The binder covers a largely hydrophobic surface of the Asgard group transcription factor Pcc1, formed by a β-strand and the helix beside it.

Target sequence: MAEQNHLITLNLTLKLPFKTPKLAETVNKATAPENIEAPSTITLSSQVVDKQLIITVKAENNIRDFITTLDDYLEKIDLSLKTVAVLE

Starting minibinder, 66 residues: VIALDLSILDKETGLERTLRIEVDGGRYIVYEFVDPDDDDDDFHLEEEEILRKVMQKFRELDKVFN

Here is the predicted structure of the unmutated complex.
């Protein structure tokens, strides 16, 4: 039976620079991984280091879940960044 | 500068590819890190699709920074 049964691990780290640590923390709180509805194959985490928001997305054996979750997460970050830019 | 590191590990073969993308002012700099112990397998179609989708989403995020 020919099928795509590759066992893979996907790990993505995204580093977003902000002008201040406070802005990074604000976006972090707005996009907290606890508030993201993700399948059990996905591990989301985020942290602020200095002026950077560092986001990690790890997926086990499910490419579609990875792409879908990444899309949702990035969309939320995009909205948060636009909101922060307006308030400055 | 926005930076993105993507690692794809095939658990059955142990092959790992890492891609780093940096964006500064709408310009993309792409670094590909190849594991020197790789057995020279081609990047599979699924892995290329993942990279394309990640690049697309990264481009959308970059628009907010510019």
């Amino acid at each position: 039976m020919a099928e795509q049964n590759h066992l893979i691990t996907l790990n993505l780290t995204l580093k977003l620079p902000f002008k201040t640590p406070k802005l990074a923390e604000t976006v972090n709180k707005a996009t907290a991984p606890e508030n993201i509805e993700a399948p059990s194959t996905i591990t989301l985490s985020s942290q602020v280091v200095d002026k950077q928001l560092i986001i990690t997305v790890k997926a086990e054996n499910n490419i579609r879940d990875f792409i879908t979750t990444l899309d949702d997460y990035l969309e939320k970050i995009d909205l948060s960044l636009k909101t922060v830019a307006v308030l400055e | 500068v926005i930076a993105l590191d993507l690692s794809i590990l095939d658990k059955e073969t142990g092959l790992e590819r890492t891609l780093r993308i940096e964006v500064d002012g709408g310009r993309y700099i792409v670094y590909e890190f190849v594991d020197p112990d790789d057995d020279d397998d081609d990047f599979h179609l699924e892995e290329e699709e993942i990279l394309r989708k990640v690049m697309q989403k990264f481009r959308e995020l970059d628009k907010v920074f510019n």

All structures and binding effects described here are computed, not measured. In the starting design, the binder's first strand pairs with the target strand through backbone hydrogen bonds, while its helix lies against target residues from I63 to K82. Each candidate carries substitutions in the binder and is compared with the reference, the best design up to that point.

With the starting design as the baseline, V1->M/E46->Y/V64->R raises predicted affinity and becomes the reference. Binder Y46 keeps the contact with target I63 and also reaches H6 and I8. Binder R64 adds a salt bridge to target D78, although it lies near the like-charged K82. Position 1 remains peripheral, so the gain plausibly comes from one or both of the other substitutions.

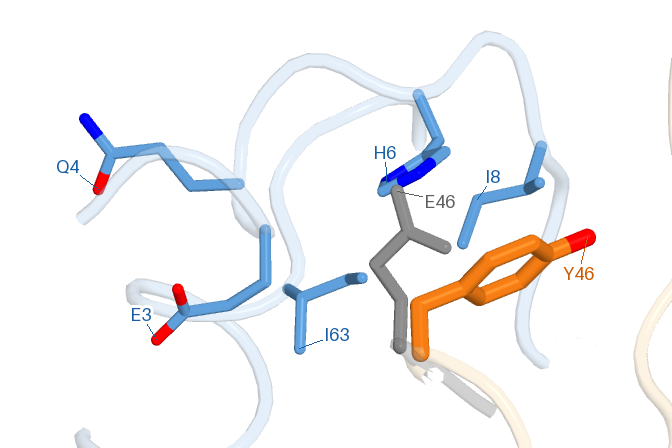
E46->Y beside target H6, I8 and I63, with the old side chain gray, the new one orange and target residues blue. Here and below, any dashes link polar atoms that lie close in one sampled model; the text follows the consensus of the predictions, so the two can differ.

The L4->K/D5->G/E12->Q candidate is assessed next, and its predicted binding is far weaker than that of the reference. No reliable complex emerges. In the reference, binder L4 rests on target L12 and L14, and D5 pairs with the backbone of target T13. Lysine would put a charge among leucines, and glycine may loosen the strand.

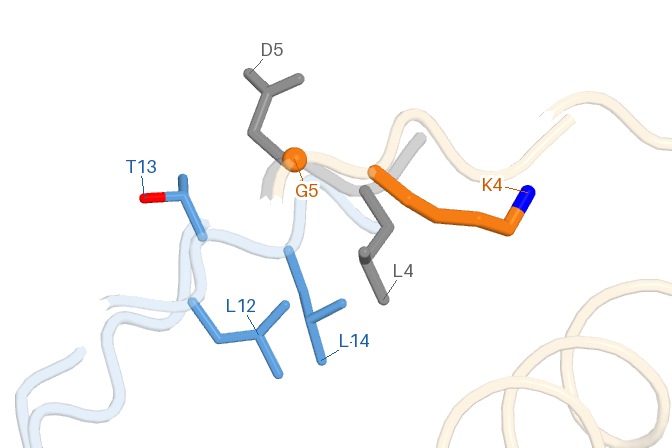
L4->K/D5->G with target L12, T13 and L14.

Following R64->L, the modelled complex shows essentially unchanged binding, and arginine stays. Leucine gives up the salt bridge but still lies against target D78 and L81, and it removes the positive charge near K82. These effects may offset one another.

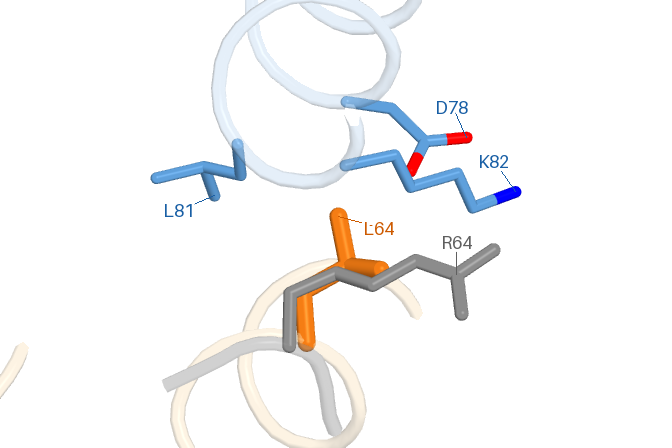
R64->L with target D78, L81 and K82.

L4->W/I8->Y/Y46->I/E49->R is predicted to be a major setback. The binder cannot be placed with confidence. Its L4 and I8 previously fitted against target L10, L12 and L14, where bulky aromatic rings may not fit, although the helix substitutions could also contribute.

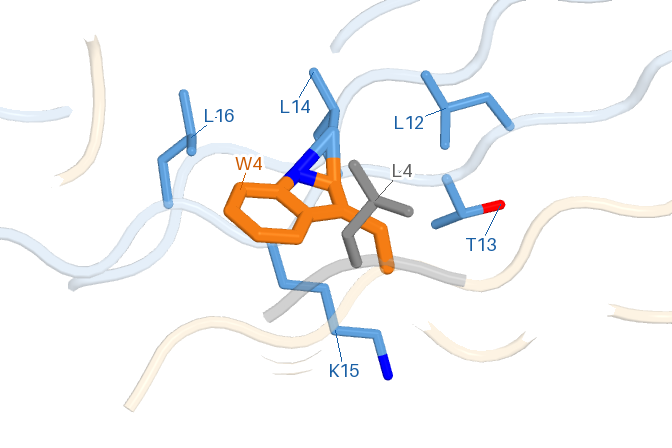
L4->W with the target strand from L12 to L16.

For this binder, F58->L helps predicted binding and is carried forward. Phenylalanine sits against target L14, whereas leucine only grazes it. The contacts do not explain the gain, though the smaller side chain may let the helix settle more comfortably.

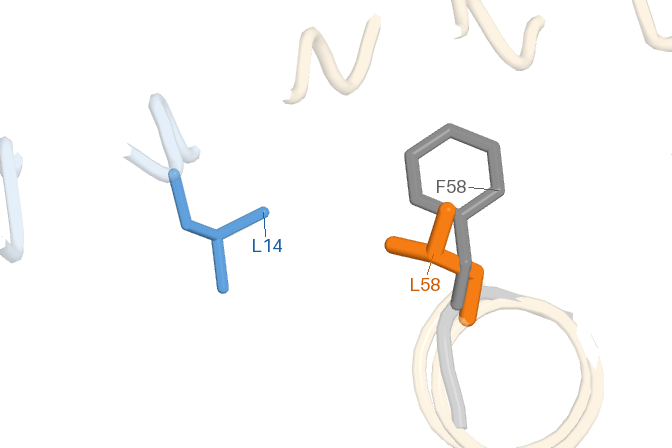
F58->L with target L14.

Relative to the reference, M1->L/L61->G/F65->Q sharply lowers computed affinity. Binder F65 fills a patch formed by target L16, P17, F18 and L81, of which glutamine brushes only P17. Glycine at position 61 loses the contact with target L16 and is a poor helix former. Loss of hydrophobic cover at this end is the likely cause.

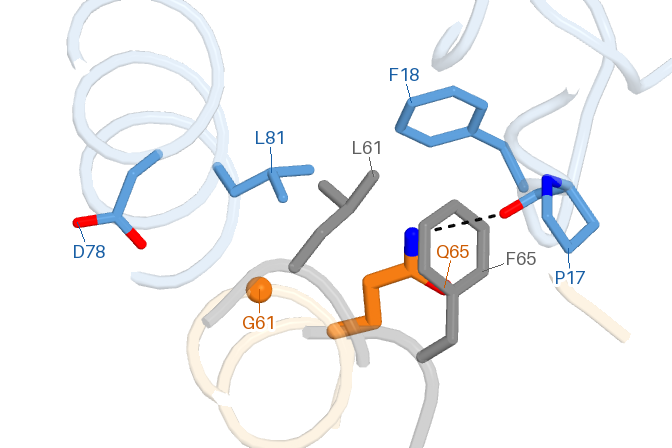
F65->Q/L61->G near target P17, F18, D78 and L81, with the old binder laid onto the new pose.

For the I2->N/K11->F/E49->I/K53->D candidate, expected binding is much weaker than that of the reference. No dependable binding mode is found. Phenylalanine cannot reproduce the salt bridge from binder K11 to target E60, while N2 and D53 put short polar groups where the binder met target L16 and I67, respectively. Any of these could be responsible.

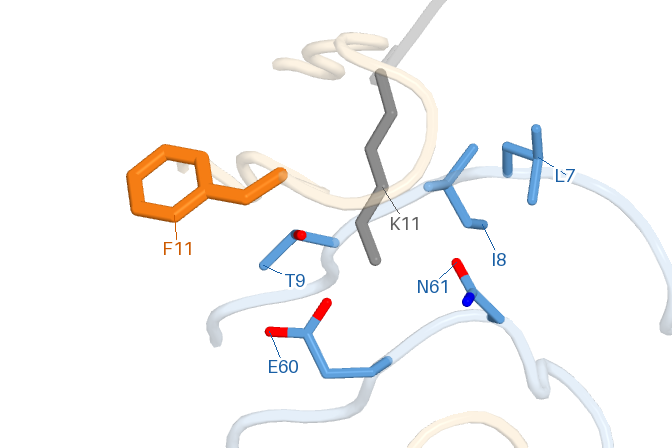
K11->F near target L7, I8, E60 and N61, with the candidate laid onto the earlier design's pose.

After D10->N/E12->D/K53->S/L61->I, the complex shows improved predicted binding, and all four substitutions are kept. Binder position 61 moves from target L16 to L74 and D78 on the helix, while the shorter D12 and S53 draw back from target L7 and I67. Elsewhere, binder L6, D42 and F43 gain contacts with target F66, H6 and I8, respectively, and some other helix contacts lapse. The benefit may reflect this broad repacking and cannot be assigned to one substitution.

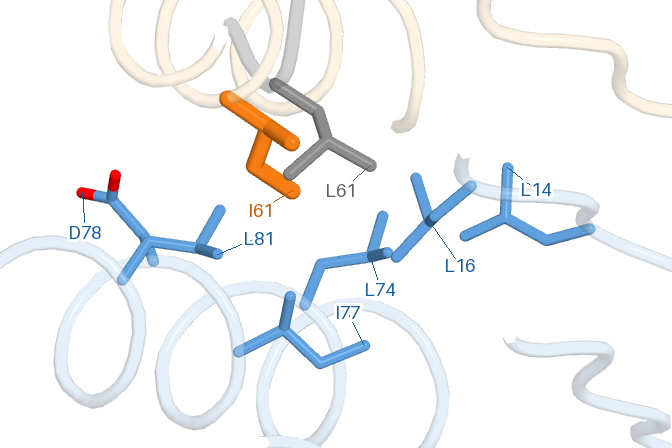
L61->I among target L14, L16, L74, I77 and D78.

L4->Q is likely a severe setback, with far weaker predicted binding. This substitution alone leaves the binder without a well-defined placement. Glutamine is close to leucine in size but polar, which suggests that target L12 and L14 need a hydrophobic partner here.

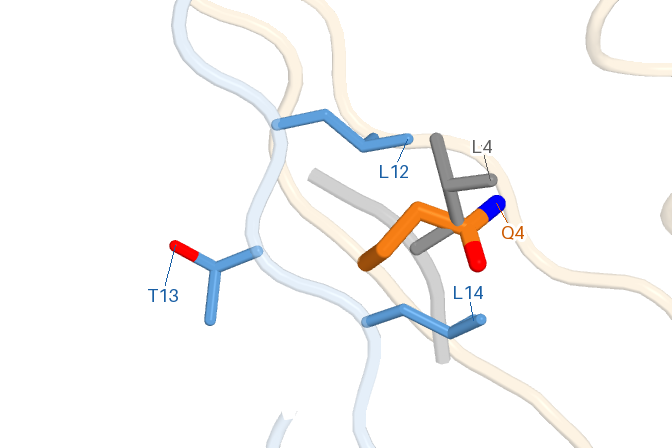
L4->Q with target L12, T13 and L14.

In the model, I2->L/S7->T/D42->I is binding-neutral and is not retained. Binder L2 reaches target L14 as well as L16, and T7 preserves the backbone pairing with target N11. Binder I42 still touches target H6 but loses the hydrogen bond to it. Small gains and losses appear to balance.

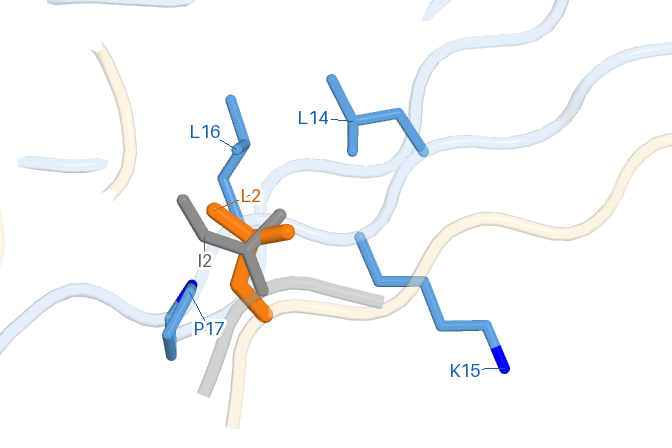
I2->L with target L14, K15, L16 and P17.

Against the same reference, A3->V/D42->I/E49->L/F65->L keeps predicted affinity at about baseline and is set aside. Binder V3 retains the backbone bond to target K15, and L65 covers the same hydrophobic patch as phenylalanine. Positions 42 and 49 retreat from target H6 and I67, perhaps offset by new contacts from binder V54, L58 and I61.

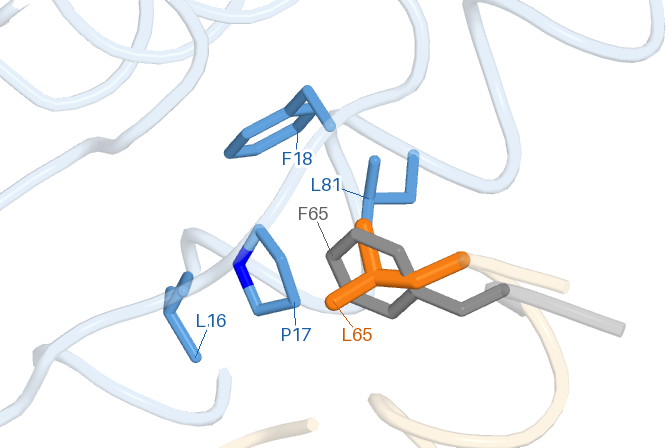
F65->L with target L16, P17, F18 and L81.

The next candidate is M1->W/I8->T/K11->M/R64->I, whose computed binding is far weaker than that of the reference. The binder strand slips by two residues, so that its A3 pairs with target T13 instead of K15. Binder position 8 leaves target L10, and the salt bridges to target E60 and D78 disappear. Although W1 gains contacts, the result suggests that strand pairing is insufficient without the original side-chain fit.

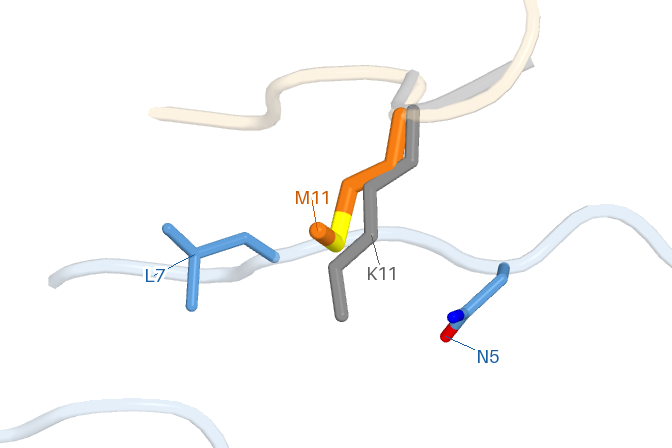
K11->M near target N5 and L7, with the old binder laid onto the new pose.

Following F43->L/S53->N/E60->Y/R64->E, modelled binding is about the same, and the reference stands. Binder L43 eases away from target I8, while N53 gains contact with target I67. Binder E64 faces target D78 with a like charge yet still rests on L81 and K82, again suggesting that the salt bridge from position 64 is dispensable.

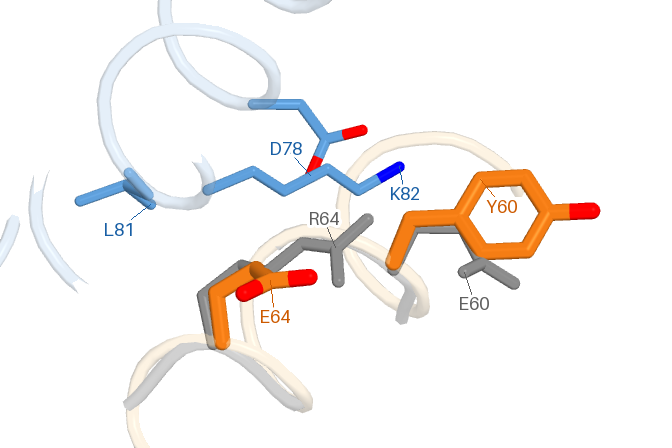
R64->E/E60->Y with target D78, L81 and K82.

L6->R/K11->F/F43->L is expected to be a large setback. No credible complex is obtained. Arginine would bring a charge to where binder L6 meets target L12 and F66, and F11 again removes the partner of target E60. F43->L also occurs in the preceding, neutral candidate, making the other two substitutions the likelier causes.

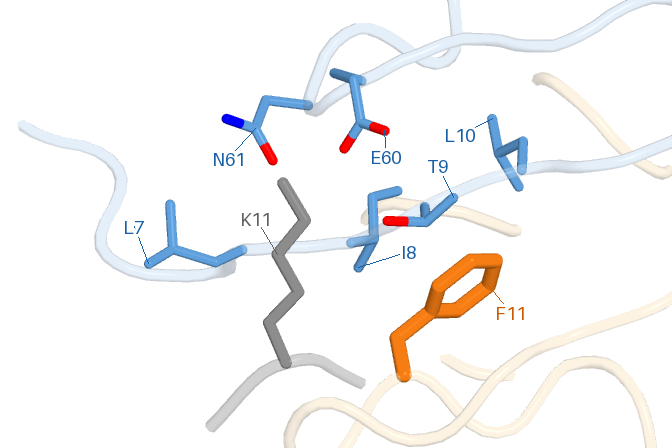
K11->F near target L7 to L10, E60 and N61, with the candidate laid onto the earlier design's pose.

For this binder, I8->L/E60->K/F65->L helps predicted binding and gives a new reference. Binder L8 touches target I8 in addition to L10, and K60 replaces an acidic residue near target D78 with a salt bridge. Binder L65 preserves the contacts of phenylalanine. Positions 8 and 60 are plausible sources of the gain, but neither is tested alone.

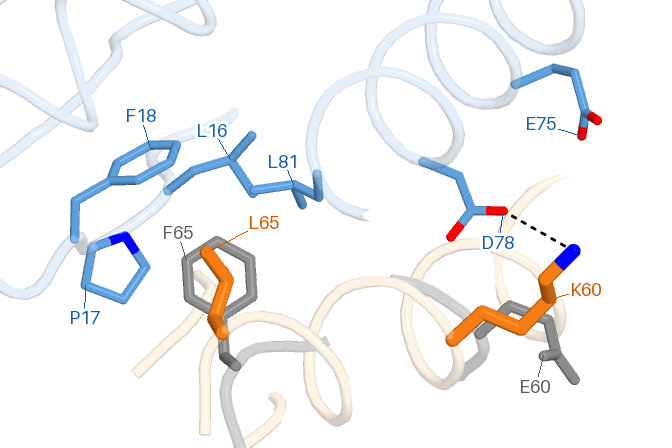
F65->L/E60->K with target L16, P17, F18, D78 and L81.

With that design as the baseline, D41->E/D42->I/E49->L leaves computed affinity roughly level and is not adopted. Binder position 41 has no lasting target contact in either form, I42 trades target H6 for I8, and L49 only skims target I63 and I67. These positions appear to lie on a tolerant rim.

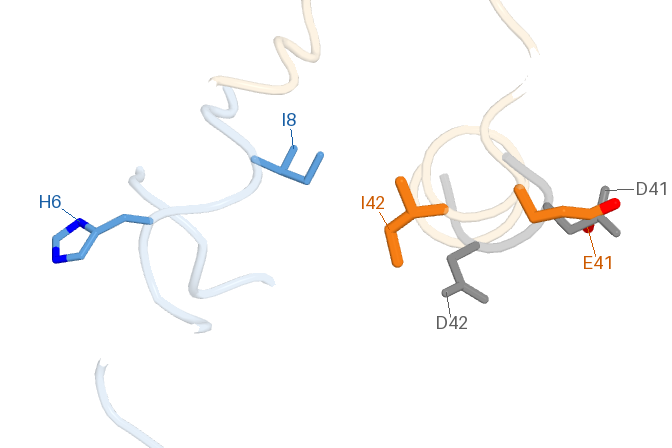
D42->I/D41->E with target H6 and I8.

The best design overall carries V1->M/I8->L/D10->N/E12->D/E46->Y/K53->S/F58->L/E60->K/L61->I/V64->R/F65->L. It is predicted to bind far better than the starting design, with a confidently modelled interface.

Final sequence: MIALDLSLLNKDTGLERTLRIEVDGGRYIVYEFVDPDDDDDDFHLYEEEILRSVMQKLRKIDKRLN

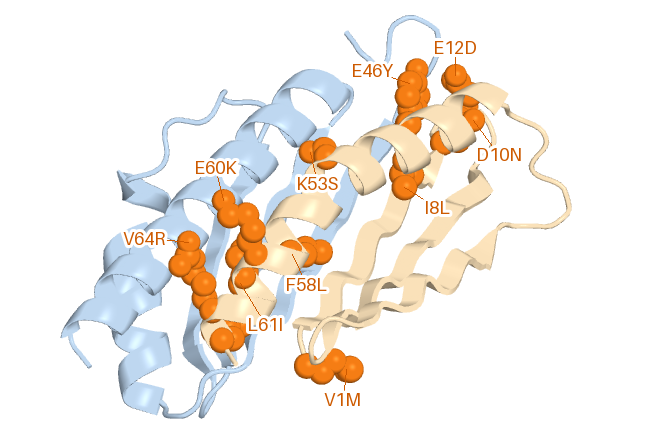
The final complex, with the target pale blue, the binder pale orange and side chains that differ from the start as orange spheres.

The predictions favor a binder whose strand pairs in register, with positions 3, 5, 7, 9 and 11 bonded to the backbone of target K15, T13, N11, T9 and L7. Between them, binder positions 2, 4, 6 and 8 suit leucine or isoleucine, facing the target's row of leucines. The evidence is most direct for L4. Lysine is favored at position 11, beside target E60, although it is only ever replaced together with other residues.

On the binder helix, the favored design sets Y46 against target I8 and I63, aliphatic residues at 50, 54, 58 and 61 along the hydrophobic face, and leucine at 65 on the target L16–F18 and L81 patch, where phenylalanine also fits. Leucine is preferred to phenylalanine at 58. Basic residues at 57 and 60 complement target D71 and D78, while 42, 49 and 64 tolerate varied chemistry. The predictions argue against polar, charged or bulky aromatic residues at the strand's inward-facing positions, against losing K11, and against stripping the hydrophobic side chains from 61 and 65.